Designing a minibinder against a DUF99 family protein

A methionine on one of the target's helices was the most distinctive residue of this site, its flexible, nonpolar side chain touched by two helices of the starting binder. The target was a DUF99 family protein, and the binder was a 76-residue minibinder. All the structures and binding effects described here came from computation rather than measurement.

Target sequence: MSRAIAFGCSEVKPKIHVVAFAPSSPHRLVDLARAAYSFNFVDGFIVVKPVSLAAQIGVPEVFKIAYKYGRSFYILANLRELKEILNIDTIVFILQNRKEVQDFSEVVKNTVMNSIAIIVQAGETTINKDDLSLGIVARICEMSDLFSPNPVAEVTAALMKLLKILSSFR

Starting binder sequence: MSKKRKELEKEIEDKLKDEELKKEFKEIAKEIKEKGFTEETFNKLLSFLDKALDKGEDGDFAILIAALSIEMEANN

Modelled complex:
Amino acid sequence: MSRAIAFGCSEVKPKIHVVAFAPSSPHRLVDLARAAYSFNFVDGFIVVKPVSLAAQIGVPEVFKIAYKYGRSFYILANLRELKEILNIDTIVFILQNRKEVQDFSEVVKNTVMNSIAIIVQAGETTINKDDLSLGIVARICEMSDLFSPNPVAEVTAALMKLLKILSSFR
Amino acid sequence: MSKKRKELEKEIEDKLKDEELKKEFKEIAKEIKEKGFTEETFNKLLSFLDKALDKGEDGDFAILIAALSIEMEANN
């Protein structure tokens, strides 16, 4: 028997957050938010270290979207604040170019959690080694690792995987 | 198949500019209709999303695939 039951407590799903790390493009940031908010089980969309036009233009636009749909939006200075301010107990980094890491679905099924932050690199800035120690590195095995993956695709695929997992608890 | 699912499938087909991608999507949609939204067909749809974005589709396409997946899962 898998540990899919451990993913969520028996009567309550974990709080699920999507995190965009260091976006620089306002268009990319807005697309990430729209993808995340397409799934009604997503409890929040979080931006960490937005830079340049993503901060100036993208963040206000995501705020308008979140307000319109009654959804939660957070802006954080660094990845440590996911734990320190938001009390998220499980952090999963989606890094498609990492070899010999677990598939995202297996990580989720085998990890006991009350809350999760699913992190994608949303710009050119990579997540440093110290920050990676905050959580688990995973990949989505069905997706390519040949080039820098499109982070909108990573969010969509991760949430589609979660949709299937959550639906199996009927 | 629901009316909403049919509308989403057509919108996805109409957005795809590459004729090979259109054929592939139609084959995946047919397979889902025949076999259901199983782990196998789900994984094919995921791989298709990755391929389409690599060939130049945008975030709007990803959102359409998300919407389709949600609809297919809801309809058992």

That methionine, Met160, met Phe42, Leu45 and Leu46 from the binder's third helix and Ile65 and Ser69 from its fourth. The fourth helix also covered the target's Phe39 and carried two salt bridges, from binder Asp60 to target Arg34 and from binder Glu73 to target Lys164. Each trial made one mutation in the best design so far, called the reference, and was compared with it.

The first trial changed binder leucine 46 to tryptophan, and the predicted complex was far weaker. Leu46 had rested against the target's Glu142, Ala157, Met160 and Lys161, whereas the variant could not be placed on the target with confidence. The large indole ring probably needed more room than this spot offered.

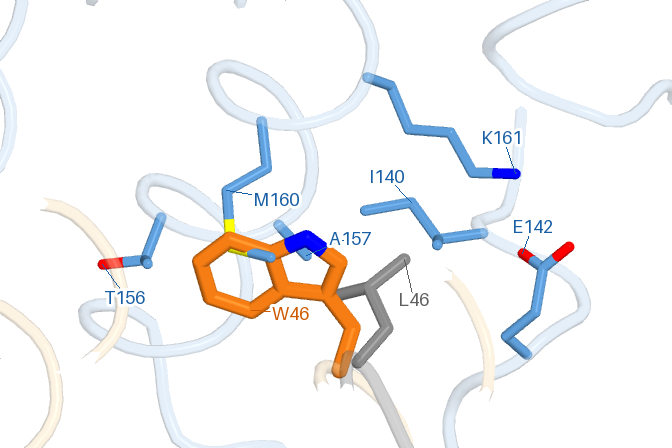
Leucine 46 to tryptophan, overlaid on the reference's pose near target Glu142, Ala157, Met160 and Lys161, with the old side chain gray, the new one orange and target residues blue. Each close-up shows one of several predicted models, with close polar atoms joined by dashes; the text goes by what most predictions agree on, which may be fewer bonds.

Next came isoleucine 70 to threonine, in the binder's fourth helix, and the prediction was reduced binding. Ile70 had packed against target Phe39, while threonine only grazed Phe39 and Leu163. Threonine is also branched but is smaller and more polar, so the loss plausibly reflected poorer coverage of a hydrophobic patch.

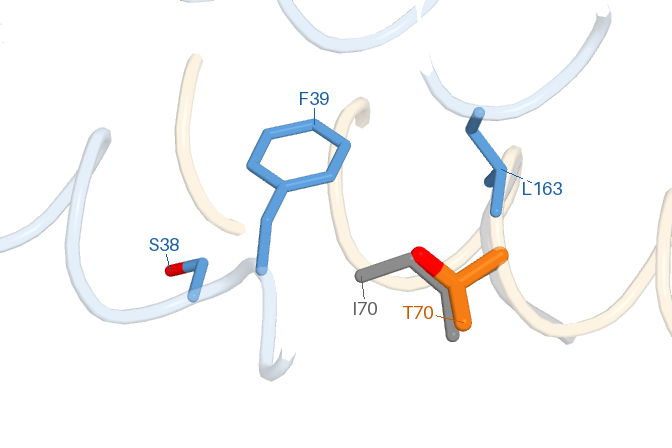
Isoleucine 70 to threonine, with target Ser38, Phe39 and Leu163.

Changing binder leucine 46 to phenylalanine made the design far inferior to the reference in predicted binding. Leucine's fit beside target Ala157 and Met160 gave way to a complex with no dependable arrangement. Since phenylalanine is thoroughly hydrophobic, the likely difficulty was the size and shape of its rigid ring.

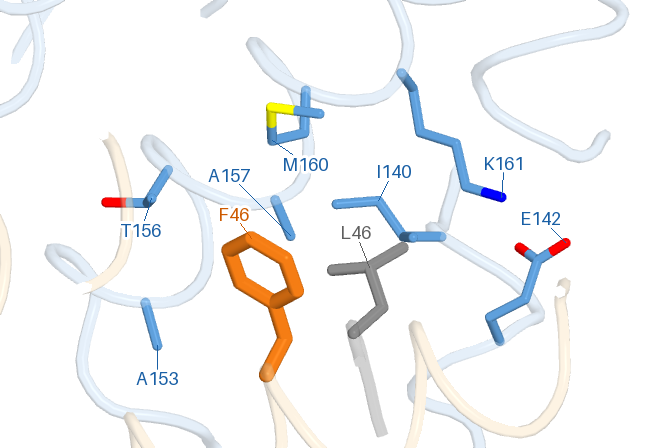
Leucine 46 to phenylalanine, with target Glu142, Ala157, Met160 and Lys161.

Isoleucine 63 to tyrosine, in the fourth helix, was expected to make the binder stick much less tightly. Ile63 had lain against target Arg34, whose side chain offers a stretch of hydrocarbon below its charged tip. No reliable binding mode emerged with tyrosine, which may have been too long for the space.

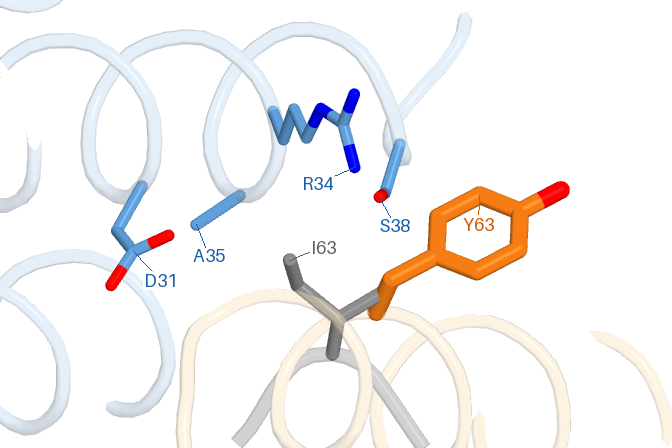
Isoleucine 63 to tyrosine, with target Asp31, Arg34, Ala35 and Ser38.

When alanine 66 to leucine was introduced in the same helix, the modelled complex was much weaker. The methyl group of Ala66 had already reached target Phe39, and the leucine variant's placement was uncertain. Where two surfaces approach so closely, three extra carbons could well have held them apart.

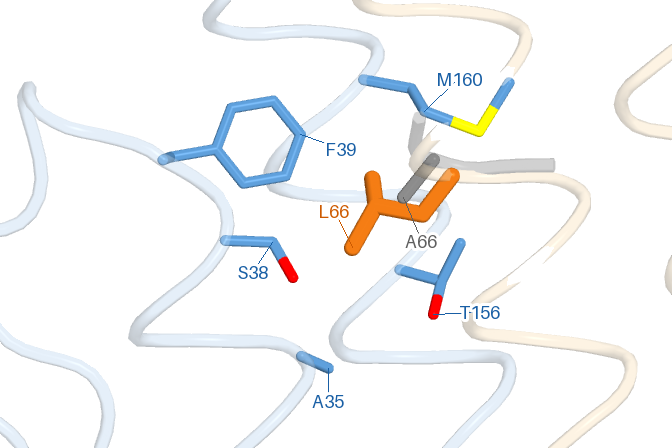
Alanine 66 to leucine, with target Ala35, Phe39, Thr156 and Met160.

For binder isoleucine 70 to glutamate, the prediction was sharply reduced binding. No trustworthy complex replaced the one in which isoleucine covered target Phe39. A carboxylate is costly to strip of water against a nonpolar surface, and together with the threonine result this suggested a need for a hydrophobic side chain here.

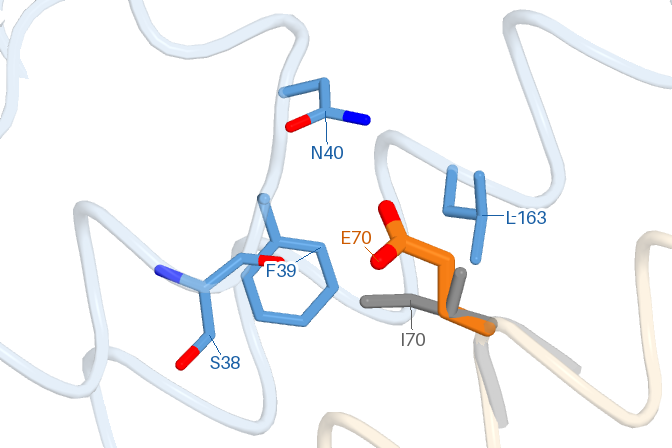
Isoleucine 70 to glutamate, with target Ser38, Phe39, Asn40 and Leu163.

Glutamate 73 to tyrosine, late in the fourth helix, left the binder far below the reference in computed binding. Besides its salt bridge to target Lys164, Glu73 had hydrogen-bonded to Ser167 and packed against both residues and Leu163. The variant could not be positioned reliably, perhaps because a bulky, neutral ring could not reproduce that polar network.

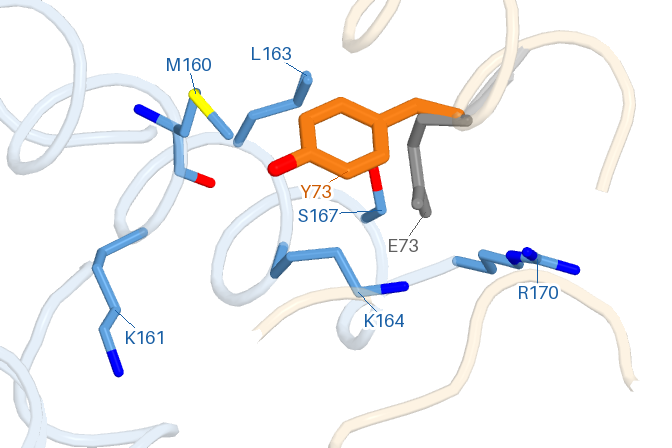
Glutamate 73 to tyrosine, overlaid on the reference's pose near target Leu163, Lys164 and Ser167.

With aspartate 60 to serine, the binder was predicted to stick about as well as before. The salt bridge to target Arg34 disappeared, and serine merely brushed target Asp31. Elsewhere, binder Ile70 gained contact with target Ser38, and binder Asn43 lost its hydrogen bond to target Glu142. The bridge apparently contributed little on balance, and the starting design remained the reference.

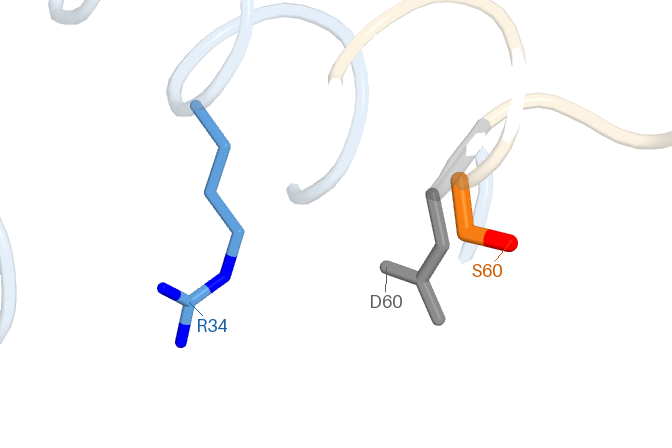
Aspartate 60 to serine, with target Arg34.

When binder leucine 46 was changed to arginine, the computed complex was far weaker. Although target Glu142 was among leucine's neighbours and might have paired with arginine, no convincing bound arrangement was found. Tryptophan, phenylalanine and arginine are all larger than leucine, so a snug space beside target Ala157 and Met160 would account for all three results.

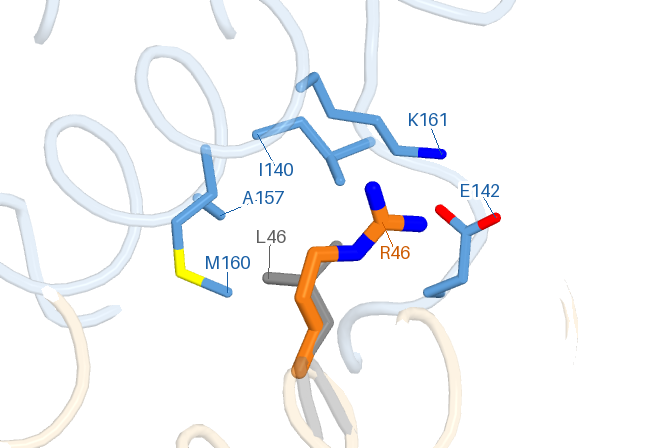
Leucine 46 to arginine, overlaid on the reference's pose near target Glu142, Ala157, Met160 and Lys161.

The next trial took aspartate 54 to asparagine, in the binder's third helix, and the prediction was enhanced binding. Aspartate had scarcely reached target Phe147, but asparagine packed against it, and a neutral amide probably suited an aromatic neighbour better than a charge did. Binder Ile70 also picked up target Ser38, while binder Asn43 and Ser47 lost hydrogen bonds to target Glu142 and binder Leu49 lost its packing on target Thr156. This variant became the reference.

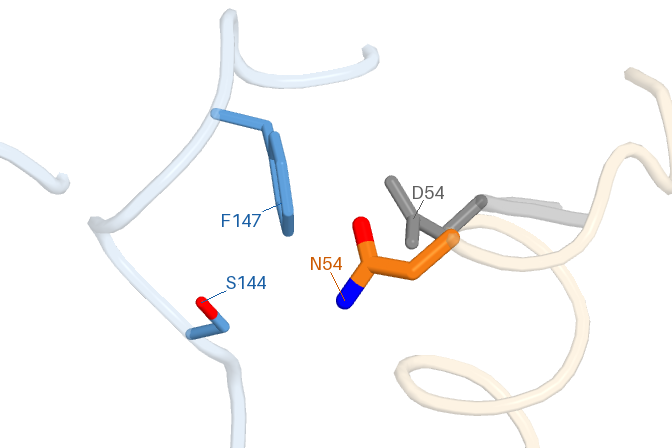
Aspartate 54 to asparagine, with target Ser144 and Phe147.

Phenylalanine 37 to tyrosine, in a binder loop, made the design far superior to the reference in predicted binding. Phe37 had packed against target Lys164 and hydrogen-bonded to it through the backbone, yet Tyr37 only skimmed Lys164 and Met160. Farther away, binder Ser47 and Leu49 regained their lost contacts, and the backbone of binder Gly59 bonded to target Asp31. A close approach of like charges between binder Asp60 and target Asp31 vanished, as did the packing of binder Ile63 and Ile70 on target Ala35 and Ser38, respectively. The binder may have settled differently, but the local contacts did not explain so large a gain. Tyr37 was carried forward with Asn54.

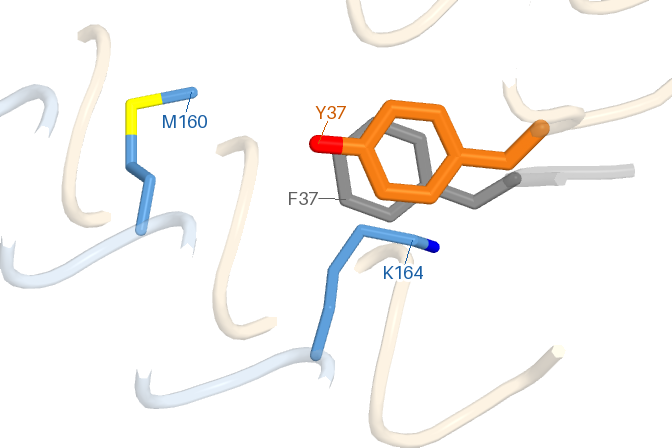
Phenylalanine 37 to tyrosine, with target Met160 and Lys164.

Leucine 53 to methionine, in the third helix, was expected to make the binder stick more tightly. Leucine had packed only against target Ala153, while methionine also reached Asn150 and Val152, presumably because a longer, unbranched chain could follow the surface. Binder Leu49 added contact with target Ala157 and binder Glu73 gained a backbone hydrogen bond to target Arg170, though Gly59 lost its bond to target Asp31. Met53 joined the reference.

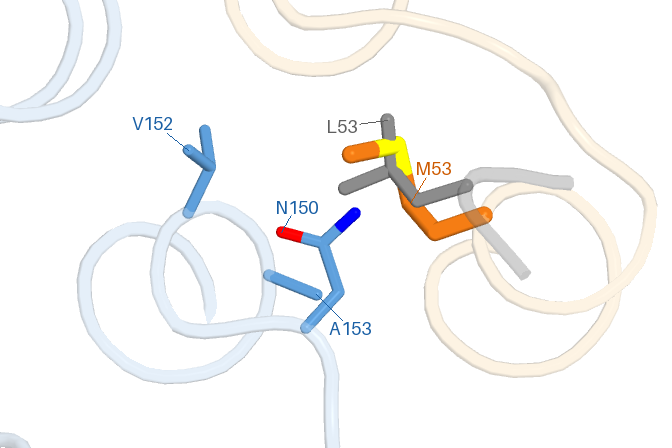
Leucine 53 to methionine, with target Asn150, Val152 and Ala153.

When glycine 59 to glutamine was introduced, early in the binder's fourth helix, the predicted complex was much weaker. Glycine had hardly touched target Asp31 and Val152, whereas glutamine packed against both, and binder Asp50 gained packing on target Ser144. These added contacts did not explain the loss, though crowding or a change in backbone preference might have contributed.

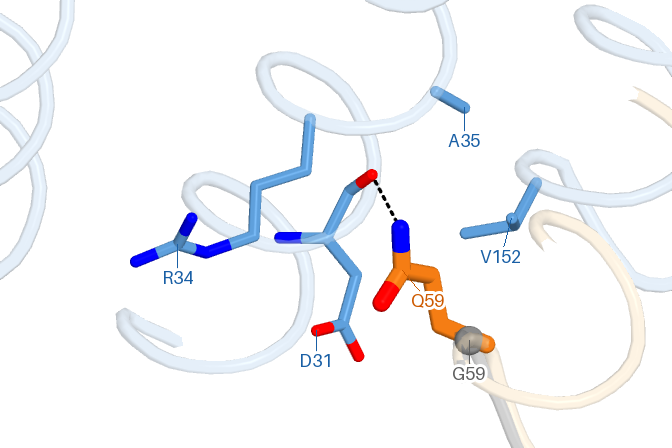
Glycine 59 to glutamine, with target Asp31, Arg34, Ala35 and Val152.

For binder glycine 59 to proline, the computed outcome was reduced binding. Proline pressed against target Asp31, and binder Glu73 lost its backbone hydrogen bond to target Arg170. The setback was smaller than with glutamine, but both results suggested that this position was better off without a side chain, and Gly59 stayed.

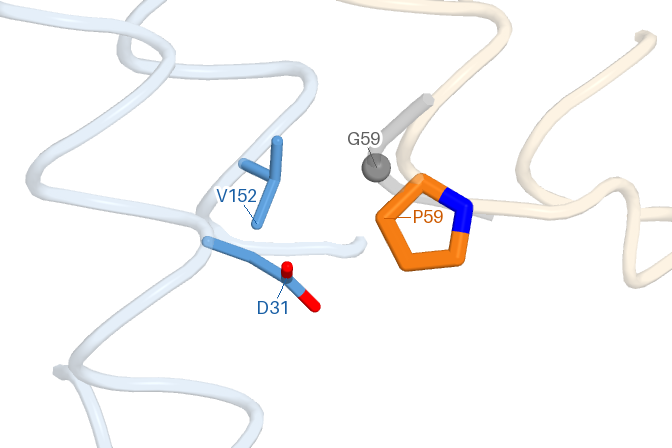
Glycine 59 to proline, with target Asp31 and Val152.

Aspartate 60 to asparagine left the binder roughly on par with the reference in predicted binding. A hydrogen bond to target Arg34 replaced the salt bridge. As with serine, removing the charge seemed to matter little, and the mutation was not kept.

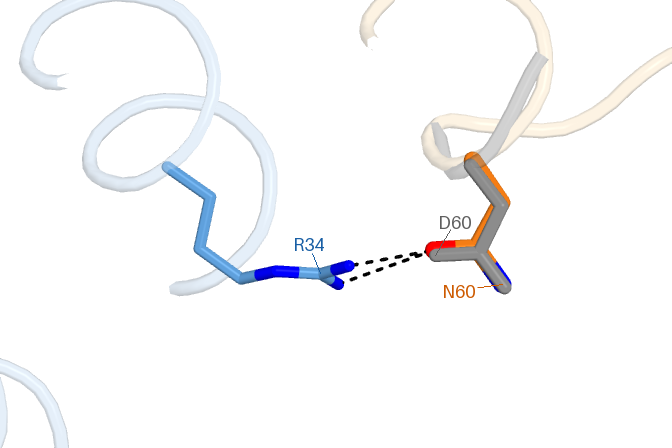
Aspartate 60 to asparagine, with target Arg34.

The best design overall combined aspartate 54 to asparagine, phenylalanine 37 to tyrosine and leucine 53 to methionine, and its predicted binding was far better than that of the start. In its confidently modelled interface, binder Asn54 hydrogen-bonded to target Ser144 and packed against Leu146, rather than against Phe147 as it had at first.

Final binder sequence: MSKKRKELEKEIEDKLKDEELKKEFKEIAKEIKEKGYTEETFNKLLSFLDKAMNKGEDGDFAILIAALSIEMEANN

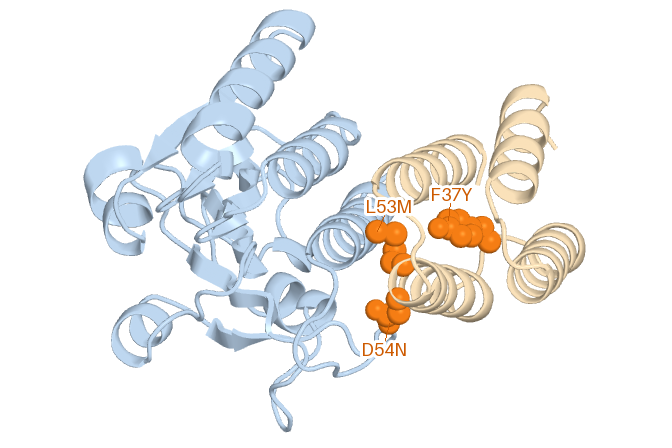
The whole final complex, with the target pale blue, the binder pale orange and the changed side chains Tyr37, Met53 and Asn54 as orange spheres.

The predictions favored a binder that covered the target's Met160 and Phe39 with closely fitting nonpolar side chains: leucine at binder position 46, alanine at 66 and isoleucine at 70, with another isoleucine at 63 against target Arg34. Binder Phe42, Leu45, Ile65 and Ser69 also surrounded Met160, though none was varied. Around this core, the preferred binder residues were glutamate at 73 facing target Lys164 and Ser167, a flexible methionine at 53, a neutral amide at 54 and, for less evident reasons, tyrosine at 37. Position 60 accepted small polar residues with or without a negative charge. The changes to avoid were extra bulk at 46, 63 or 66, polarity at 70, an aromatic ring in place of Glu73, and a side chain at 59.